The starting design is an 82-residue minibinder whose two helices lie against a DUF4145 domain-containing protein from Gammaproteobacteria. All structures and binding effects here are computational predictions, not experimental measurements.

Target: MALDPRHLSLEKLVPPAPLPHVSRKSLARVTDPLPVPTTCHCCGNPVRLINNKLIYGTEYGEWPYAYRCTGCAAYVGLHPNTDIPLGTLADAPLRAARKRSKEAFVKATRLLHIKERKRSYQWLANAMNIPKSECHFAWFDLDLCRRAERVCTEVVKQKGPL

Starting binder: MKKRERLEILLDYLEEKAFDMQWTLEMVQEVYQEYQENRGDPEKGREYLRVLEENFRYHLRDAEKFIEASVEFIRRIIKESQ

Predicted complex (target, then binder):
């Protein structure tokens, strides 16, 4: 697991606008941090850090910020009190695919009687043949969402109540 | 962006969080059931405590904050509609 090196820095952290701060304590809680996005992988336009009122019409949550594409509707939130994105930018189809595949995943883990989230994600990473460190639904592209859904649906078909 | 579209985006997010909370509850309940059925087995006791600590530390506290933020957001929407 990797951490953002700024959690150990002695220099004062300068938050990127419009963030009010970046907390070393919060940086230390994020494992395997993704880089700050600058270019939208969906359309190639620049990405900007914004207040999420531009998405929801009013501020939502304790940390109301997001990275948003300037050319399309793709966006992603941030880990609280940090500038670290929660995942990669996603438009509505990708967000729907991530939701659908995660639902299949949870149903599969229930049928497999996996009782711990870490073990659930380890199982999924193995079944998908990817590293555990990359096994985050908020990071998945459409191909990985389909792969996750496929392996999880196969479990449901084999172990479902019918 | 129109008000309806904004609410649909939030609803989709709320549904995702409710699903995560249900998953958390199911895991805790299943492990508690197993612990209850195996009283006296220290490994089952340790497993139950580990599951509780993970869920309280990372998931249930985040769920509480999520609910508070969602309630406040809905209150603002209602006020703006009057």

Both helices meet the target around its Tyr56 and Tyr60. The first also runs along the target helix bearing Lys102 and Val106, and both reach the target's Lys115–Arg117 stretch. Below, residues belong to the binder unless marked as the target's.

## Ile9 and Glu16

Ile9 rests against target Tyr56, while Glu16 has no lasting partner. What happens with leucine in place of Ile9 and aspartate in place of Glu16?

Predicted affinity increases greatly, and this mutant becomes the current lead. Leu9 keeps the tyrosine contact, and Asp16 forms a salt bridge with target Lys102. The shorter acid may position its charge better, though either mutation could contribute.

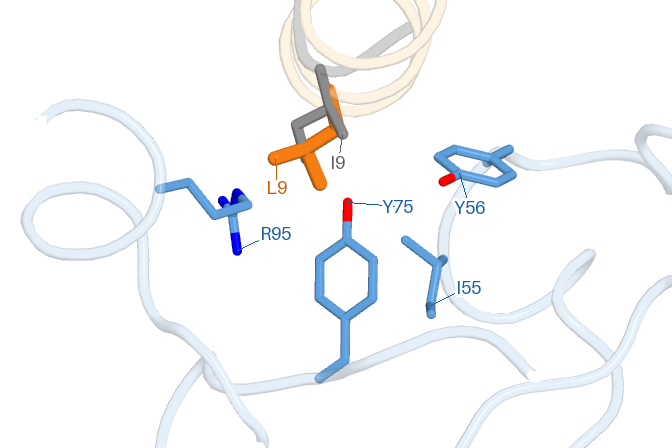
Leucine in place of Ile9 near target Tyr56, with the old side chain gray, the new one orange and target residues blue. Dashes in these pictures mark polar contacts in a single prediction; the text goes by what most predictions agree on, which may be fewer bonds.

## Leu10 and Asp16

Leu10 touches target Tyr56 and Tyr60, and Asp16 pairs with target Lys102. What about glutamine in place of Leu10 and proline in place of Asp16?

The pair is predicted to be strongly deleterious. No reliable binding arrangement emerges. Glutamine probably suits the aromatic patch poorly, while proline removes a charge and may distort the helix.

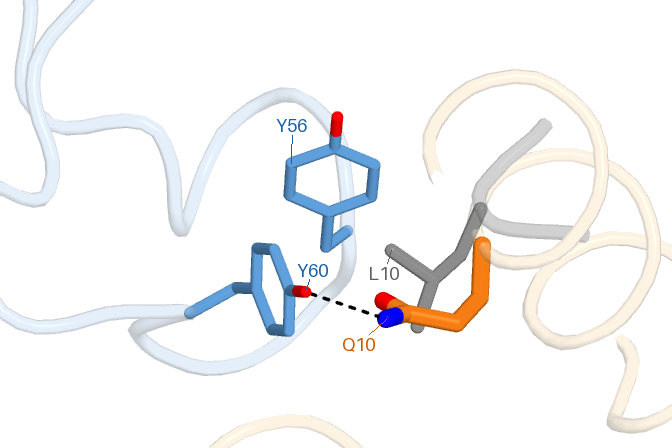
Glutamine in place of Leu10, with target Tyr56 and Tyr60.

## Leu14 and Arg50

Leu14 contacts target Tyr60, and Arg50 bridges to target Glu116. How do lysine in place of Leu14 and glutamine in place of Arg50 fare?

Predicted affinity decreases sharply. The model cannot place this mutant confidently, perhaps because a hydrophobic contact and a charge pair are disrupted together.

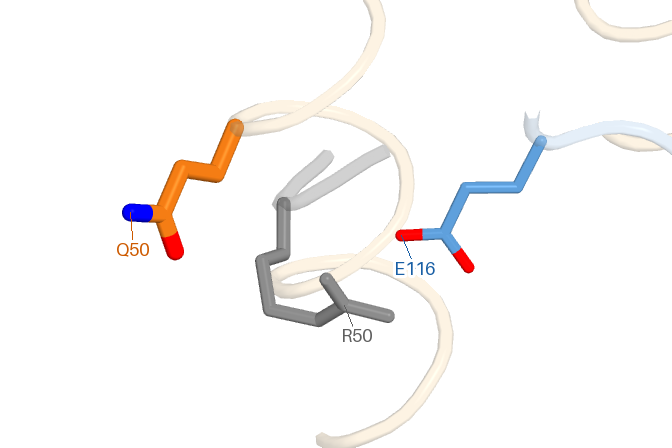
Glutamine in place of Arg50 near target Glu116, laid onto the earlier pose.

## Arg6 and Ser70

Arg6 lies against target Tyr56, and Ser70 hydrogen-bonds to target Tyr60. What follows from tyrosine in place of Arg6 and methionine in place of Ser70?

These mutations are predicted to be highly deleterious. The binding geometry becomes uncertain. Methionine cannot replace serine's hydroxyl, and either bulky newcomer might crowd the tyrosines.

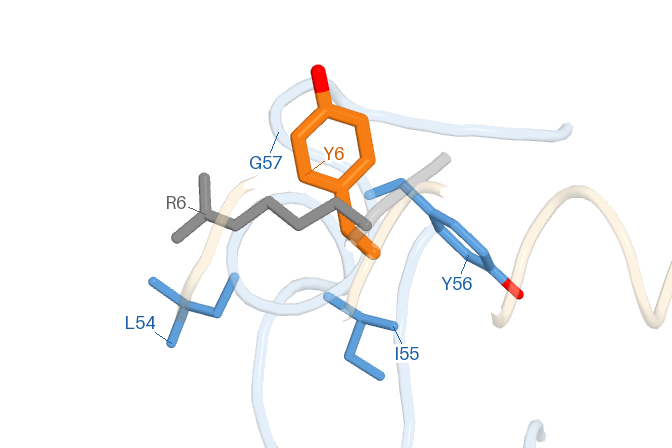
Tyrosine in place of Arg6, with target Leu54 through Gly57.

## Val51 and Ala69

Val51 grazes target Lys115, and Ala69 touches target Tyr60. What is the effect of isoleucine in place of Val51 and glutamate in place of Ala69?

The combination is predicted to be beneficial and becomes the current lead. Ile51 brushes target Lys115 and Glu116. Glu69 covers target Tyr60 and Gly61 and hydrogen-bonds to the backbone of target Glu62, while Glu80 gains a bond to target Thr58. This added reach may outweigh the repulsion between Glu69 and target Glu62.

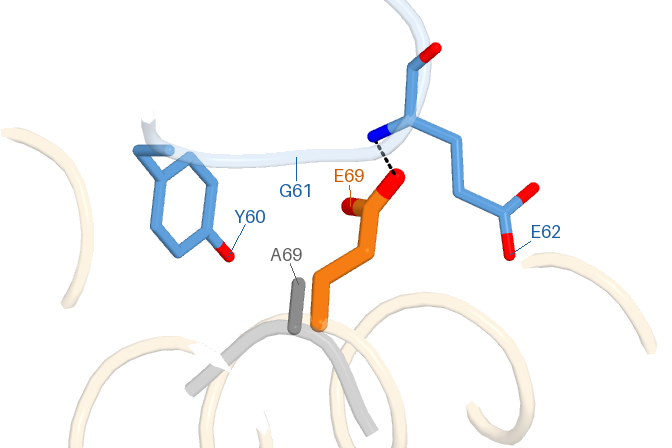
Glutamate in place of Ala69, with target Tyr60, Gly61 and Glu62.

## Thr24 and His59

Both residues hydrogen-bond to target Arg117. What results from valine in place of Thr24 and arginine in place of His59?

A large decrease in affinity is predicted. Both hydrogen bonds vanish, and Arg59 presses a positive charge against target Arg117, a likely source of repulsion.

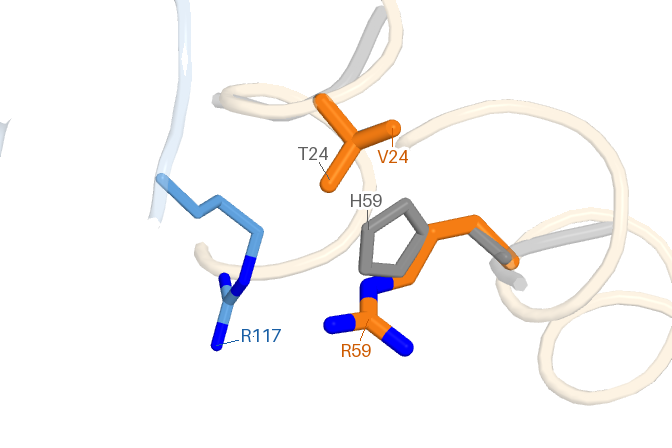
Valine in place of Thr24 and arginine in place of His59, around target Arg117.

## Leu10, Val31, Arg50 and Glu54

Leu10 meets target Tyr56 and Tyr60, Val31 touches target Lys115, and Arg50 pairs with target Glu116, which Glu54 also approaches. What if lysines stand in place of Leu10 and Glu54, isoleucine in place of Val31 and asparagine in place of Arg50?

Predicted affinity decreases steeply. Lys10 still reaches both tyrosines, but Ile31 only skims its partner, and the Arg50 and Asp16 salt bridges disappear. Those losses, plus a charge on the aromatic patch, may be responsible.

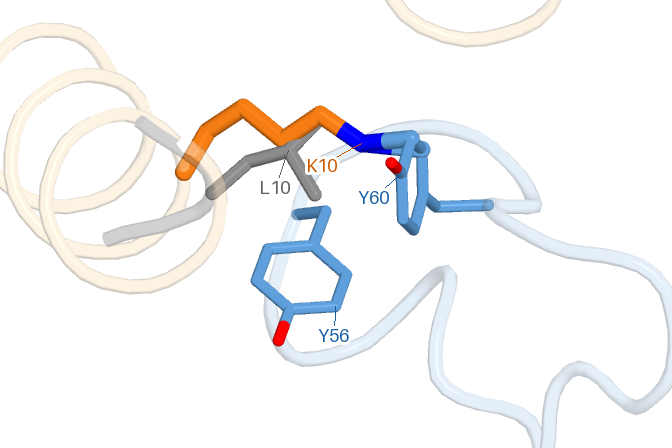
Lysine in place of Leu10, with target Tyr56 and Tyr60.

## Leu10 and Asp16 again

In the current lead, Leu10 still contacts both target tyrosines and Asp16 binds target Lys102. What about glutamate in place of Leu10 and tryptophan in place of Asp16?

This mutant is predicted to be strongly deleterious. Trp16 spreads over target Arg98, Lys99, Lys102 and Phe137, but Glu10 scarcely reaches target Tyr60, and Leu9, Tyr13 and Leu14 lose their tyrosine contacts. The new packing apparently cannot replace that cluster and the salt bridge.

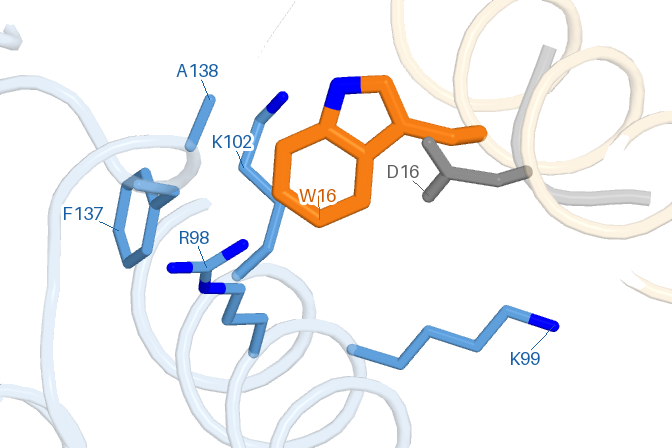
Tryptophan in place of Asp16, with target Arg98, Lys99, Lys102 and Phe137.

## Leu14 and Glu69

Both touch target Tyr60, and Glu69 also bonds to the backbone of target Glu62. What comes of tyrosine in place of Leu14 and isoleucine in place of Glu69?

The change is predicted to be neutral, so the current lead stays. Tyr14 grazes target Tyr60, and Ile69 packs against it. Losing the backbone bond may be offset by relieving the repulsion from target Glu62.

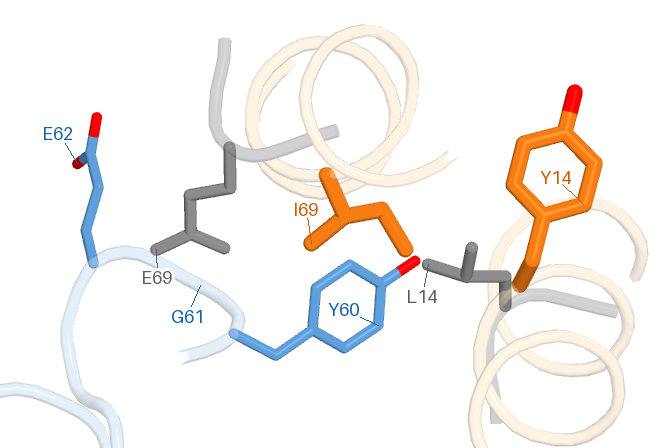
Tyrosine in place of Leu14 and isoleucine in place of Glu69, beside target Tyr60 through Glu62.

## Glu26, Glu34, Glu54 and Lys65

Glu26 and Glu34 pair with target Arg110 and Lys115, respectively. Glu54 sits near target Glu116, and Lys65 brushes target Glu62. How do serine in place of Glu26, lysines in place of Glu34 and Glu54, and isoleucine in place of Lys65 perform?

Predicted affinity decreases. Both salt bridges go, and of the new residues only Lys34 keeps a contact, with target Lys115. Removing acids from this largely basic surface is the likely cost.

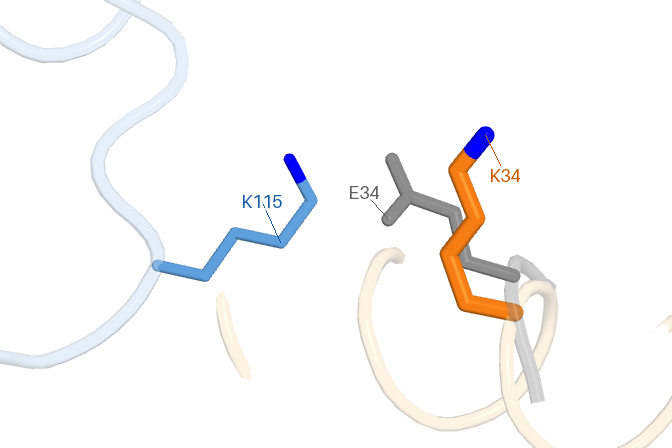
Lysine in place of Glu34, beside target Lys115.

## Tyr13 and Glu69

Tyr13 rests on target Tyr60, and Glu69 lies along the same loop. What happens with phenylalanine in place of Tyr13 and arginine in place of Glu69?

Together they are predicted to be very deleterious. Both keep their loop packing, but the backbone bond to target Glu62 disappears, as do salt bridges from Asp16 and Arg76. The local contacts do not explain so large a drop.

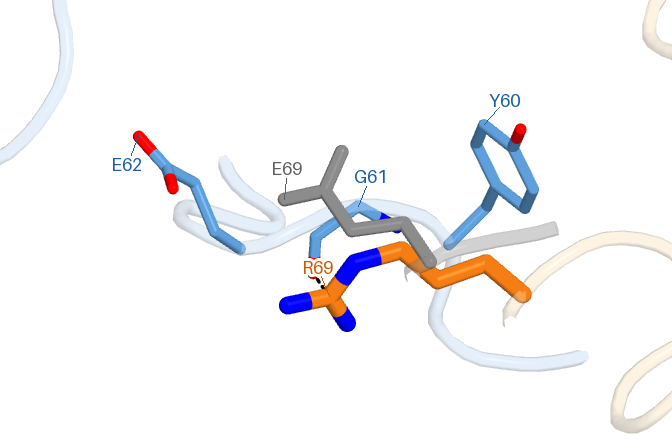
Arginine in place of Glu69, with target Tyr60 through Glu62.

## Phe56 and Glu68

Phe56 makes no persistent target contact, while Glu68 sits near the like-charged target Glu62. What about leucine in place of Phe56 and arginine in place of Glu68?

Predicted affinity increases, making this mutant the current lead. Arg68 turns a repulsion into a salt bridge with target Glu62, a plausible cause. Leu56 stays off the interface but could act indirectly.

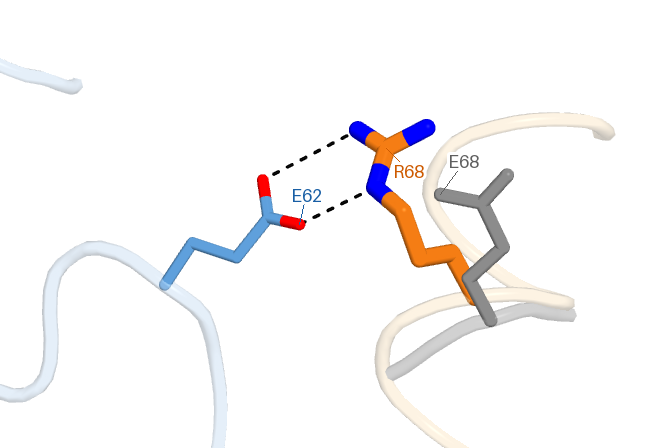
Arginine in place of Glu68, beside target Glu62.

## Met27, Glu30, Asn55 and Glu80

Met27 lies along target Lys115–Arg117, Glu30 touches target Lys115, Asn55 bonds to that lysine's backbone, and Glu80 bonds to target Thr58. What follows from leucine in place of Met27, lysine in place of Glu30, tyrosine in place of Asn55 and glutamine in place of Glu80?

Predicted affinity decreases dramatically. The binder moves elsewhere, with Leu27 on target Ala28 and Tyr55 at target His7 and Lys25. Altering several anchors around target Lys115 probably undermines the original site.

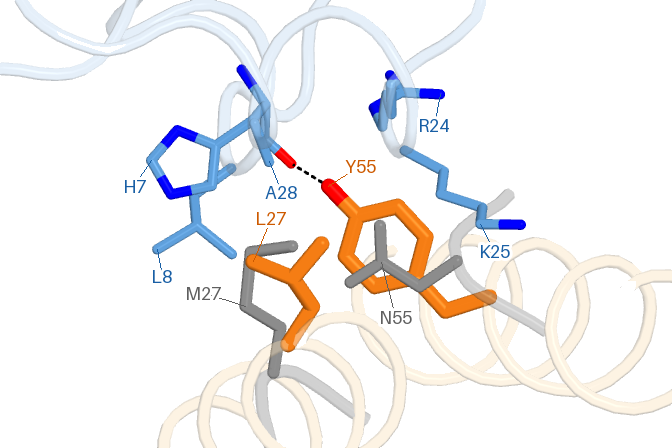
Leucine in place of Met27 and tyrosine in place of Asn55 near target His7, Lys25 and Ala28, with the old binder laid onto the new pose.

## Arg6 and Glu54

Arg6 touches target Tyr56 and hydrogen-bonds to the backbone of target Leu54 and Ile55. Glu54, though near target Glu116, now bridges to target Lys118. What results from tryptophan in place of Arg6 and glutamine in place of Glu54?

The mutations are predicted to be deleterious. Trp6 covers target Tyr56 and Gly57 without the backbone bonds, and Gln54 disengages. The lost polar interactions seem to outweigh the added packing.

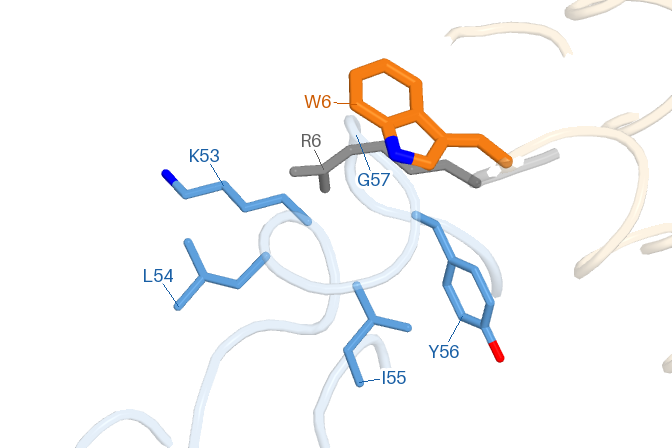
Tryptophan in place of Arg6, with target Lys53 through Gly57.

## Phe19 and Met27

Phe19 sits against target Lys102, Glu103 and Val106, and Met27 against target Lys115–Arg117. Can they trade side chains, with methionine in place of Phe19 and phenylalanine in place of Met27?

The swap is predicted to be severely deleterious. No trustworthy complex results, suggesting that shape matters beyond hydrophobicity at one or both sites.

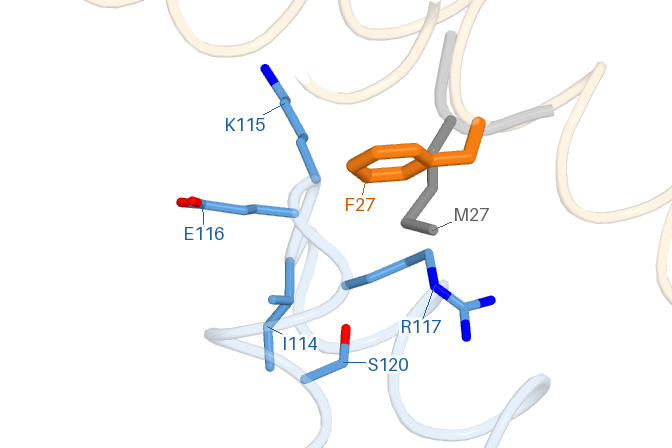
Phenylalanine in place of Met27 near target Lys115 through Arg117, laid onto the earlier pose.

## Trp23, Glu69, Ile78 and Ser81

Trp23 packs widely, including against target Phe105, Val106, Arg117 and Tyr121. Glu69 lines target Tyr60–Glu62, while Ile78 and Ser81 lack regular target partners. What about serine in place of Trp23, arginine in place of Glu69, lysine in place of Ile78 and leucine in place of Ser81?

Predicted affinity increases, and this mutant becomes the current lead. Ser23 only grazes target Val106, and Lys78 and Leu81 stay clear. Arg69 forms a backbone hydrogen bond with target Tyr60, and Glu30 gains salt bridges to target Arg110 and Lys115. These may compensate for the lost tryptophan. Arg69 also appeared in a much poorer mutant, so it cannot be credited alone.

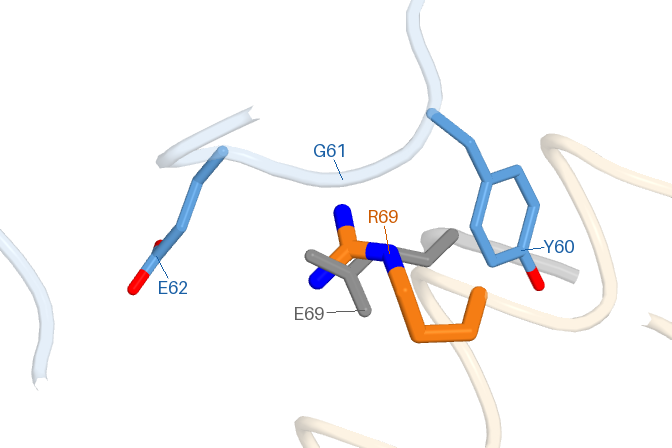
Arginine in place of Glu69 near target Tyr60 through Glu62, with the old binder laid onto the new pose.

## What the target wants

That last mutant is the best overall, with a confidently modelled interface and a large predicted gain over the start. It carries Leu9, Asp16, Ser23, Ile51, Leu56, Arg68, Arg69, Lys78 and Leu81.

Final binder: MKKRERLELLLDYLEDKAFDMQSTLEMVQEVYQEYQENRGDPEKGREYLRILEENLRYHLRDAEKFIRRSVEFIRRIKKELQ

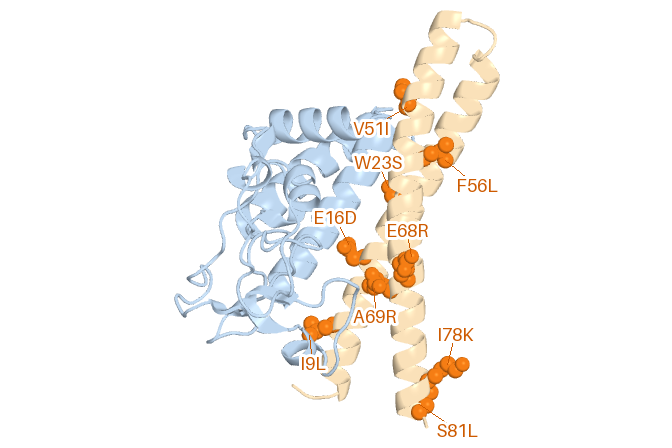
The final complex, with the target pale blue, the binder pale orange and changed side chains as orange spheres.

Although no mutation was tested alone, the predictions favor hydrophobic or aromatic side chains at binder positions 9, 10 and 13 against target Tyr56 and Tyr60, with Arg6 alongside. They also favor keeping Phe19 and Met27, whereas a large residue at 23 is dispensable.

Among charges, they favor acids at 16 and 20 for target Lys102, and at 26, 30 and 34 for target Arg110 and Lys115. Arg50 suits target Glu116, and Asn55 suits the neighboring backbone. Position 69 accepts varied side chains against target Tyr60, and arginine at 68 avoids repelling target Glu62.

The predictions discourage polar or charged replacements for Leu10, proline in the first helix, aromatics at 6, removing Glu54, and extra positive charge facing target Lys115 or Arg117.